The target is the ribonuclease VapC from Actinomycetota: MAVVVLDSSVLIALLNTSDSHHKACKRFVENSNQSFKISVITLTEVLISPMREGAVVTRRIISALEKRFPDRVAVDEEIAMAAAKIRAHSNLVMPDSIISATALVHSATLVTCDATLAKKHPGAELIR

The starting binder is a nanobody, numbered sequentially along its chain: QVQLQESGGGSVQAGGSLKLSCAASGRNFIIYEMGWFRQAPGQDREFVATIAPYDIIKYADSVKGRFTISRDNAKNTGYLQMNSLKPEDTAVYYCAARVFNSVTRGPLKDYWGQGTQVTVSS

Computed backbone of the complex, before any changes:
């Protein structure tokens, strides 16, 4: 069973039915027999907007993410050092560097809706 | 389809050195990650080393400081320099590669070599 890391663009698309990538991301996740991981940094990114809206929305989204994507990856020293190397050579912004590092350290495929991240992370799968 | 061919195995006395090579061949592929694994008789296959994009390298604790993984992307070839060899390093060494199609991209696929014997005598 292949291991996949999803970035925040995929999760945001799944959570918002009006997102242009919603159907494609839903189809990918529902039809996949893959093991999904997300970085704790992805939780940070996904939760900013709900926290601006209020506690009720935030609790609903936290609950949905826990049910659907329970496998969370902390940013430990190994991932932090890999992320620094990735940022230094690729000029990815820090959250993307951490997510890219998470995928590399776990030998996982990175799946994203973000074309820039997919271009800079070799072997990334871009959901269009 | 990608094929991996190991070379450089053989017999050596303890304290000696060997350099393994792994040449990848095929069409329309880009190597994402190359690695070395080994299997001693009666043991499970164990991780030795990997090299990923941006030269992110991992080693098993048992080989750290003695083995060096490298690659030449232009030749689609990976290497494992093994120094200060011990009898415990005796095993069949397997090259592994995770690749993606350079045209279609698609998901990563794993390929394995047939293995090369390394024997370290005391």
């Amino acid at each position: 069973m292949a291991v996949v890391v999803l970035d925040s663009s995929v999760l945001i698309a799944l959570l918002n039915t009006s997102d242009s990538h919603h159907k494609a991301c839903k189809r990918f996740v529902e039809n996949s027999n893959q093991s999904f991981k997300i970085s704790v940094i992805t939780l940070t990114e996904v939760l900013i907007s709900p926290m601006r809206e209020g506690a009720v929305v935030t609790r609903r989204i936290i609950s949905a993410l826990e049910k659907r994507f329970p496998d969370r990856v902390a940013v430990d020293e190994e991932i932090a050092m890999a992320a620094a190397k990735i940022r230094a050579h690729s000029n990815l912004v820090m959250p993307d560097s951490i997510i890219s590092a998470t995928a590399l350290v776990h030998s996982a495929t990175l799946v994203t809706c973000d074309a820039t991240l997919a271009k800079k992370h070799p072997g990334a799968e871009l959901i269009r | 389809q990608v094929q991996l061919q190991e070379s450089g195995g053989g017999s050596v006395q303890a304290g000696g050195s060997l350099k393994l090579s792994c040449a990848a061949s095929g069409r329309n592929f880009i190597i994402y990650e190359m690695g070395w694994f080994r299997q001693a008789p009666g043991q499970d296959r164990e991780f030795v080393a990997t090299i990923a994009p941006y030269d992110i390298i991992k080693y098993a604790d048992s080989v750290k400081g003695r083995f060096t993984i490298s690659r030449d992307n232009a030749k689609n070839t990976g290497y494992l320099q093994m120094n200060s060899l011990k009898p415990e390093d005796t095993a069949v060494y397997y090259c592994a590669a995770r690749v993606f199609n350079s045209v279609t991209r698609g998901p990563l696929k794993d390929y394995w070599g047939q293995g090369t014997q390394v024997t370290v005598s005391s």

All structures and outcomes described here are computed predictions, not measurements.

## Y32P and R98S

What happens when the binder takes Y32P in CDR1 and R98S in CDR3? The mutant ranks worse than the starting design. Y32 lies against the target's L104 and P122 and hydrogen-bonds to the A108 backbone, while R98 bonds to the S107 backbone. The mutant cannot be placed reliably on the target, and neither substitution can be blamed alone.

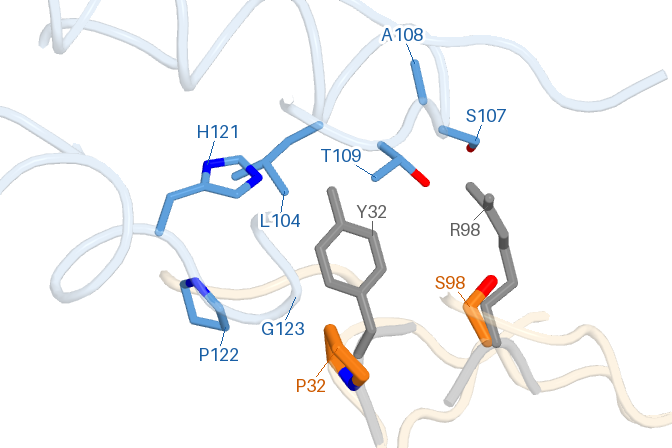
Y32P and R98S near the target's L104, S107, A108 and P122, with old side chains gray, new ones orange and target residues blue. These views use one predicted model apiece and draw its polar contacts as dashes; some don't hold up in repeat predictions, and the text doesn't count them.

## Y32F and D55W

How does Y32F fare alongside D55W in CDR2? This pair ranks worse than the start, and its position on the target is uncertain. Phenylalanine lacks tyrosine's hydrogen-bonding hydroxyl, and tryptophan adds bulk where the backbone of D55 bonds to the target's K85. Either could be responsible.

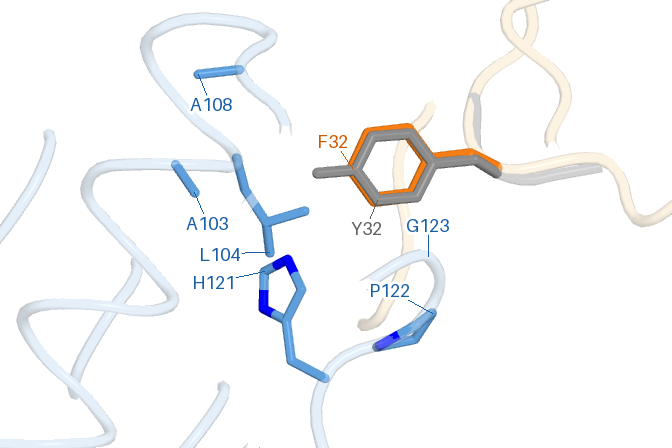
Y32F beside the target's L104, A108 and P122.

## Y54F and K58Y

What about Y54F with K58Y, both in CDR2? Against the start, the mutant ranks worse. Y54 rests on the target's helical I86, H89 and L104 and hydrogen-bonds to the K120 backbone, while K58 bonds to the V105 backbone. Losing the hydroxyl or the amine may matter, but no dependable pose emerges to show it.

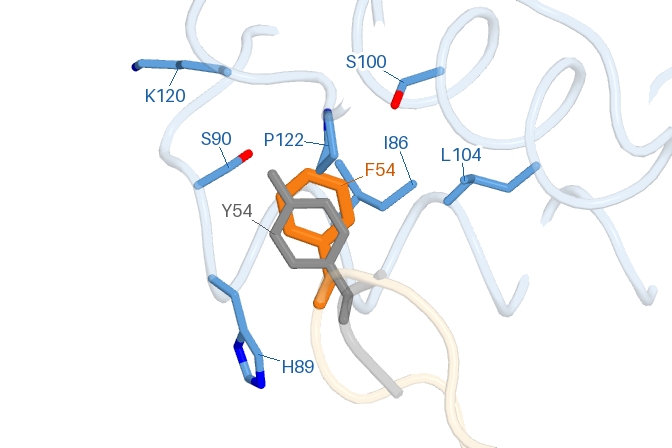
Y54F among the target's I86, H89, L104 and K120.

## Y32V

What does Y32V do alone? It ranks better and becomes the running best. Valine gives up tyrosine's packing and its bond to A108, only grazing the target's P122 and G123. The contacts do not explain the gain, but they show that the ring is dispensable.

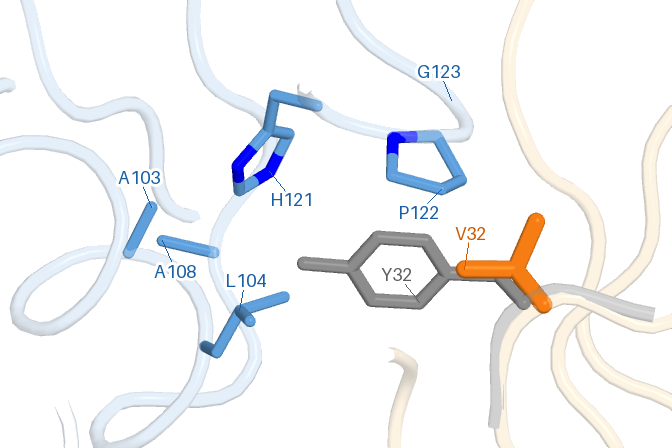
Y32V near the target's L104, A108, P122 and G123.

## L108H

How does L108H in CDR3 compare? It ranks level with the running best and is not kept. Leucine just brushes the target's strand residue T109 and loop residue G123. Histidine packs against both and hydrogen-bonds to T109 and the G123 backbone, so added contacts need not lift a design.

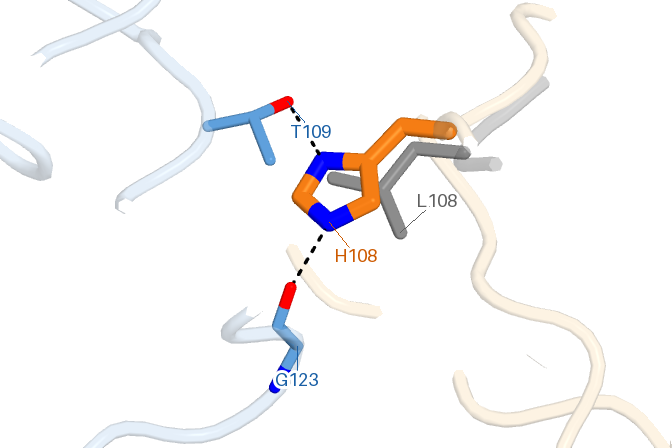
L108H beside the target's T109 and G123.

## R98L

What follows from R98L? The ranking hardly moves, and R98 stays. Leucine replaces arginine's bond to the target's S107 backbone with packing on that residue. Elsewhere, the binder's L108 gains a backbone bond to T109, while its R105 nears the target's like-charged R128. These shifts may offset one another.

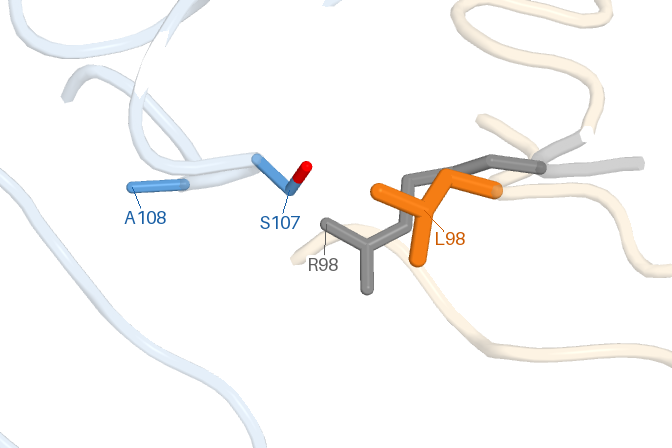
R98L next to the target's S107 and A108.

## L108I

Does L108I make a difference? The mutant ranks about the same, so leucine remains. Isoleucine settles against the target's G123 but loses the light touch on T109, a small trade between nonpolar side chains of equal size.

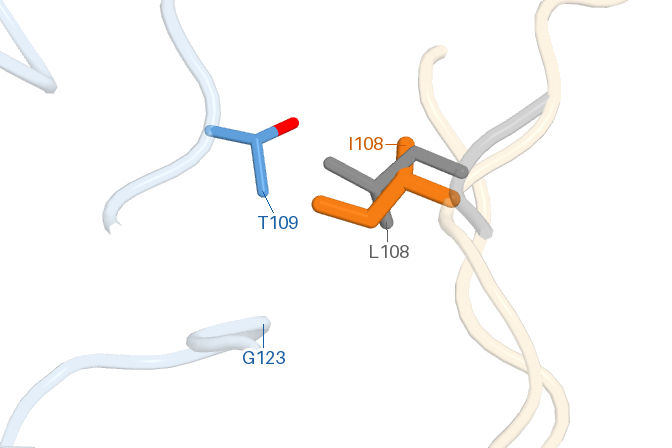
L108I with the target's T109 and G123.

## L108A

And L108A? This substitution ranks worse than the running best. Alanine keeps no lasting contact with the target, which suggests that even leucine's light reach toward T109 and G123 is useful.

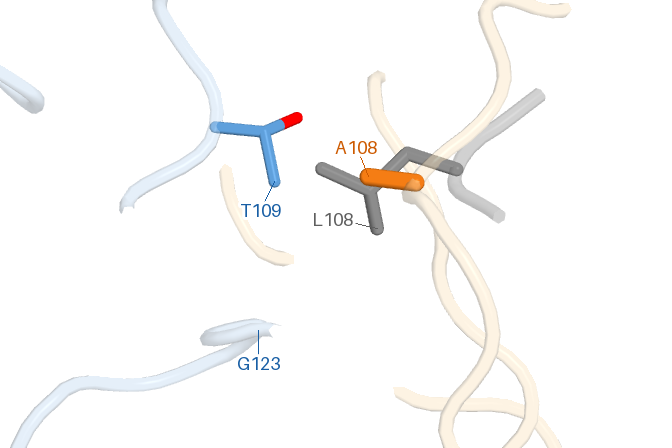
L108A facing the target's T109 and G123.

## I56F

Where does I56F in CDR2 lead? It ranks far worse, with no trustworthy placement on the target. In the starting complex, isoleucine sits against the target's helical A82, I86 and L104. A rigid aromatic ring may be too bulky for that patch, though it is just as nonpolar.

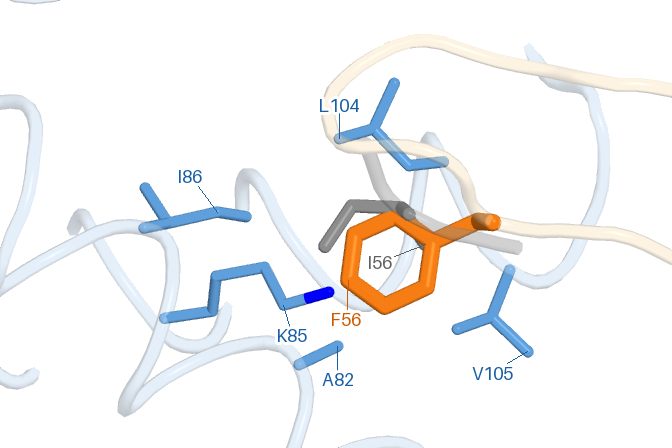
I56F near the target's A82, I86 and L104.

## E33K and Y54W

What comes of E33K in CDR1 together with Y54W? The mutant ranks far worse, and its pose is unresolved. E33 hydrogen-bonds to the target's S107, and lysine reverses its charge. Tryptophan enlarges the ring that lies on I86 and H89 and removes the hydroxyl available to the K120 backbone. The two effects cannot be separated.

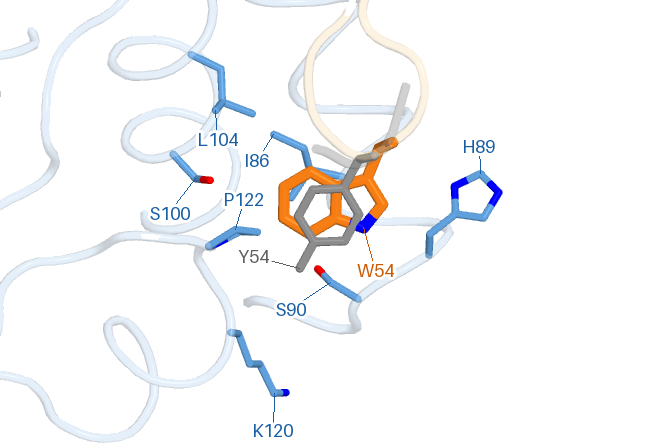
Y54W beside the target's I86, H89 and K120.

## D55E

How about D55E? The ranking is essentially unchanged, and D55 is retained. Both residues bond to the target's K85 through their own backbone, so a longer acidic side chain plausibly matters little. The binder's R105 also approaches the target's positive R128.

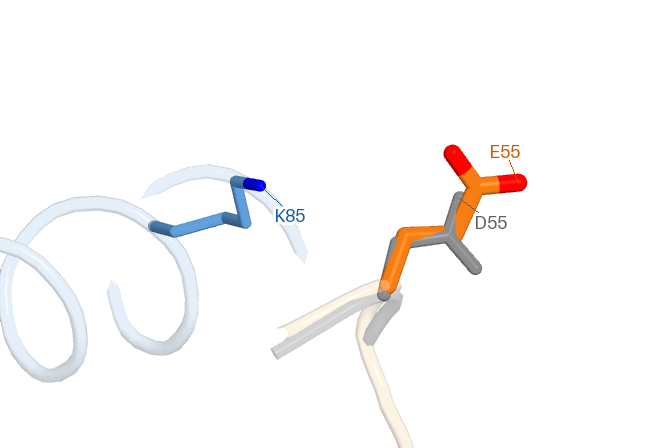
D55E next to the target's K85.

## P107I

What is the effect of P107I in CDR3? It ranks far better and joins Y32V in the running best. Proline makes no sustained contact, whereas isoleucine packs against the target's F28, Q34 and T109. The binder's R105 also gains a salt bridge with E125 and a bond to the L126 backbone, and R98 now leans on S107. Isoleucine probably covers an unused, partly nonpolar patch, and removing proline may let the loop settle.

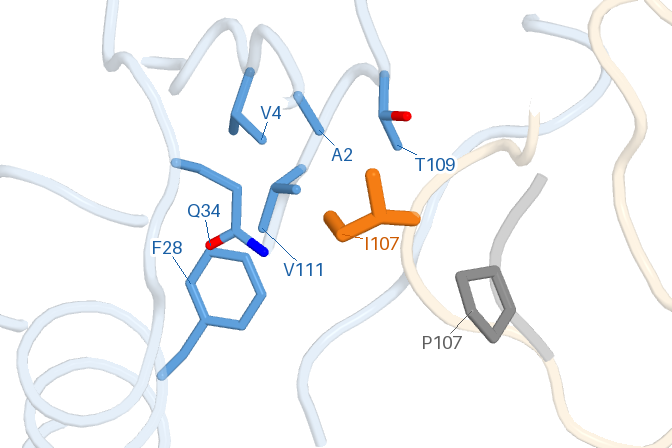
P107I among the target's V4, F28, Q34 and T109.

## L108V

How does L108V do in this new setting? It ranks far worse than the running best. Leucine now packs on the target's T109 and G123 and bonds to T109 through its backbone. Valine keeps only the backbone bond. Like alanine, it seems too short to cover this surface.

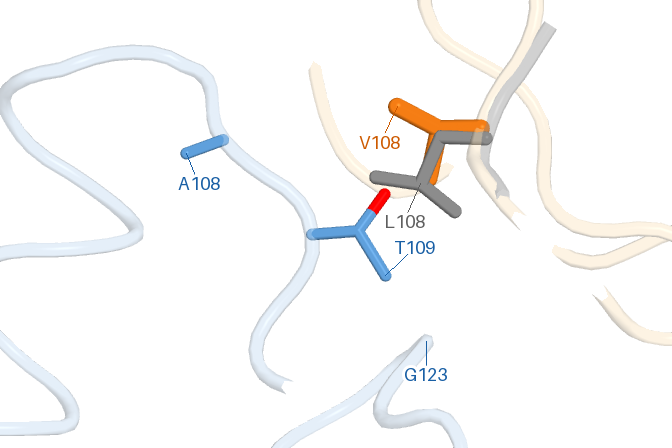
L108V near the target's A108, T109 and G123.

## E33G

What does E33G bring? The result ranks far worse. Glycine has no side chain to hydrogen-bond with the target's S107, and the binder's K58 also loses its bond to the V105 backbone. Glutamate may therefore help position a neighbor as well as make its own contact.

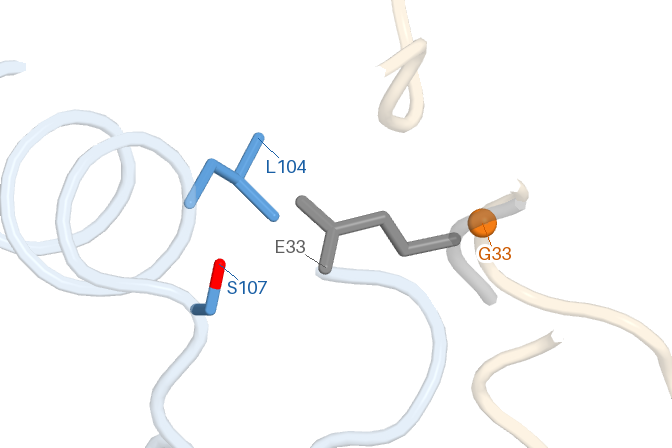
E33G near the target's L104 and S107.

## P53V

And P53V in CDR2? The mutant ranks better and takes over as the running best. Valine packs on the target's L104 and P122, as proline does. The binder's K58 gains a bond to S107, while I56 loses its packing on I86 and L108 its packing on G123. This mixed exchange does not clearly account for the improvement.

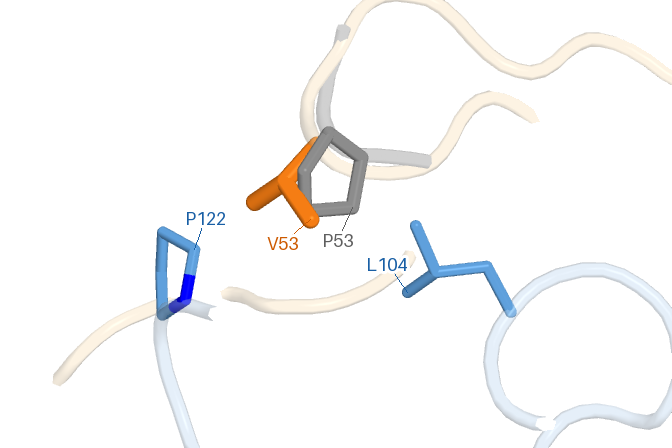
P53V against the target's L104 and P122.

## F100Y and L108H

What happens with F100Y and L108H together in CDR3? They rank better, and both are kept. Tyrosine preserves phenylalanine's packing on the target's G123 and A124 and adds a hydrogen bond to E125. Histidine keeps leucine's packing and backbone bond at T109, adding bonds to T109 and the G123 backbone. The binder's R98 now bonds to the A108 backbone, and K58 trades its S107 bond for packing on V105.

Both new rings seem suited to a surface that offers packing beside polar partners. L108H alone was neutral in an earlier setting, but neither substitution is isolated in this one, so the credit belongs to the pair.

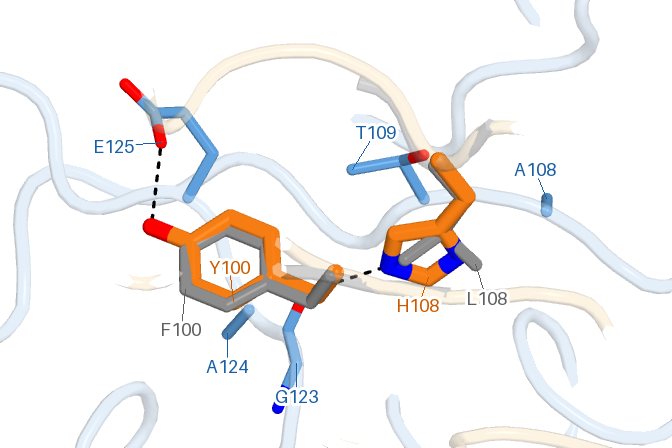
F100Y and L108H beside the target's T109, G123, A124 and E125.

## The resulting design

The overall best carries Y32V, P53V, F100Y, P107I and L108H. It ranks far better than the start, and its interface is predicted with confidence.

Its sequence is: QVQLQESGGGSVQAGGSLKLSCAASGRNFIIVEMGWFRQAPGQDREFVATIAVYDIIKYADSVKGRFTISRDNAKNTGYLQMNSLKPEDTAVYYCAARVYNSVTRGIHKDYWGQGTQVTVSS

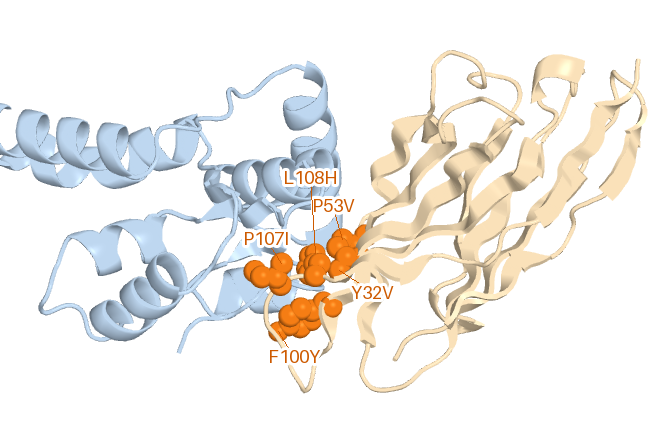
The whole final complex, with the target pale blue, the binder pale orange and side chains that differ from the start as orange spheres.

## What this target wants

In CDR3, the predictions favor a branched nonpolar residue at 107, where isoleucine covers the target's V4, F28, Q34 and T109. Position 108 appears to need the reach of leucine, isoleucine or histidine, with alanine and valine best avoided. Y100, R105 and the G106 backbone converge on the target's E125, making aromatic and positive hydrogen-bond donors plausible choices at 100 and 105 respectively.

In CDR1 and CDR2, the predictions favor valine at 32 and 53, glutamate at 33 for the target's S107, and isoleucine at 56 against the helix bearing A82 and K85. Glycine at 33 and phenylalanine at 56 are the substitutions to avoid. Y54 spans the target's I86, H89, S90 and P122 and bonds to the K120 backbone, while K58 holds V105. Both are sensible to keep, although they were changed only in pairs. There appears to be more freedom at 55, which accepts either acidic residue, and at 98, which tolerated leucine.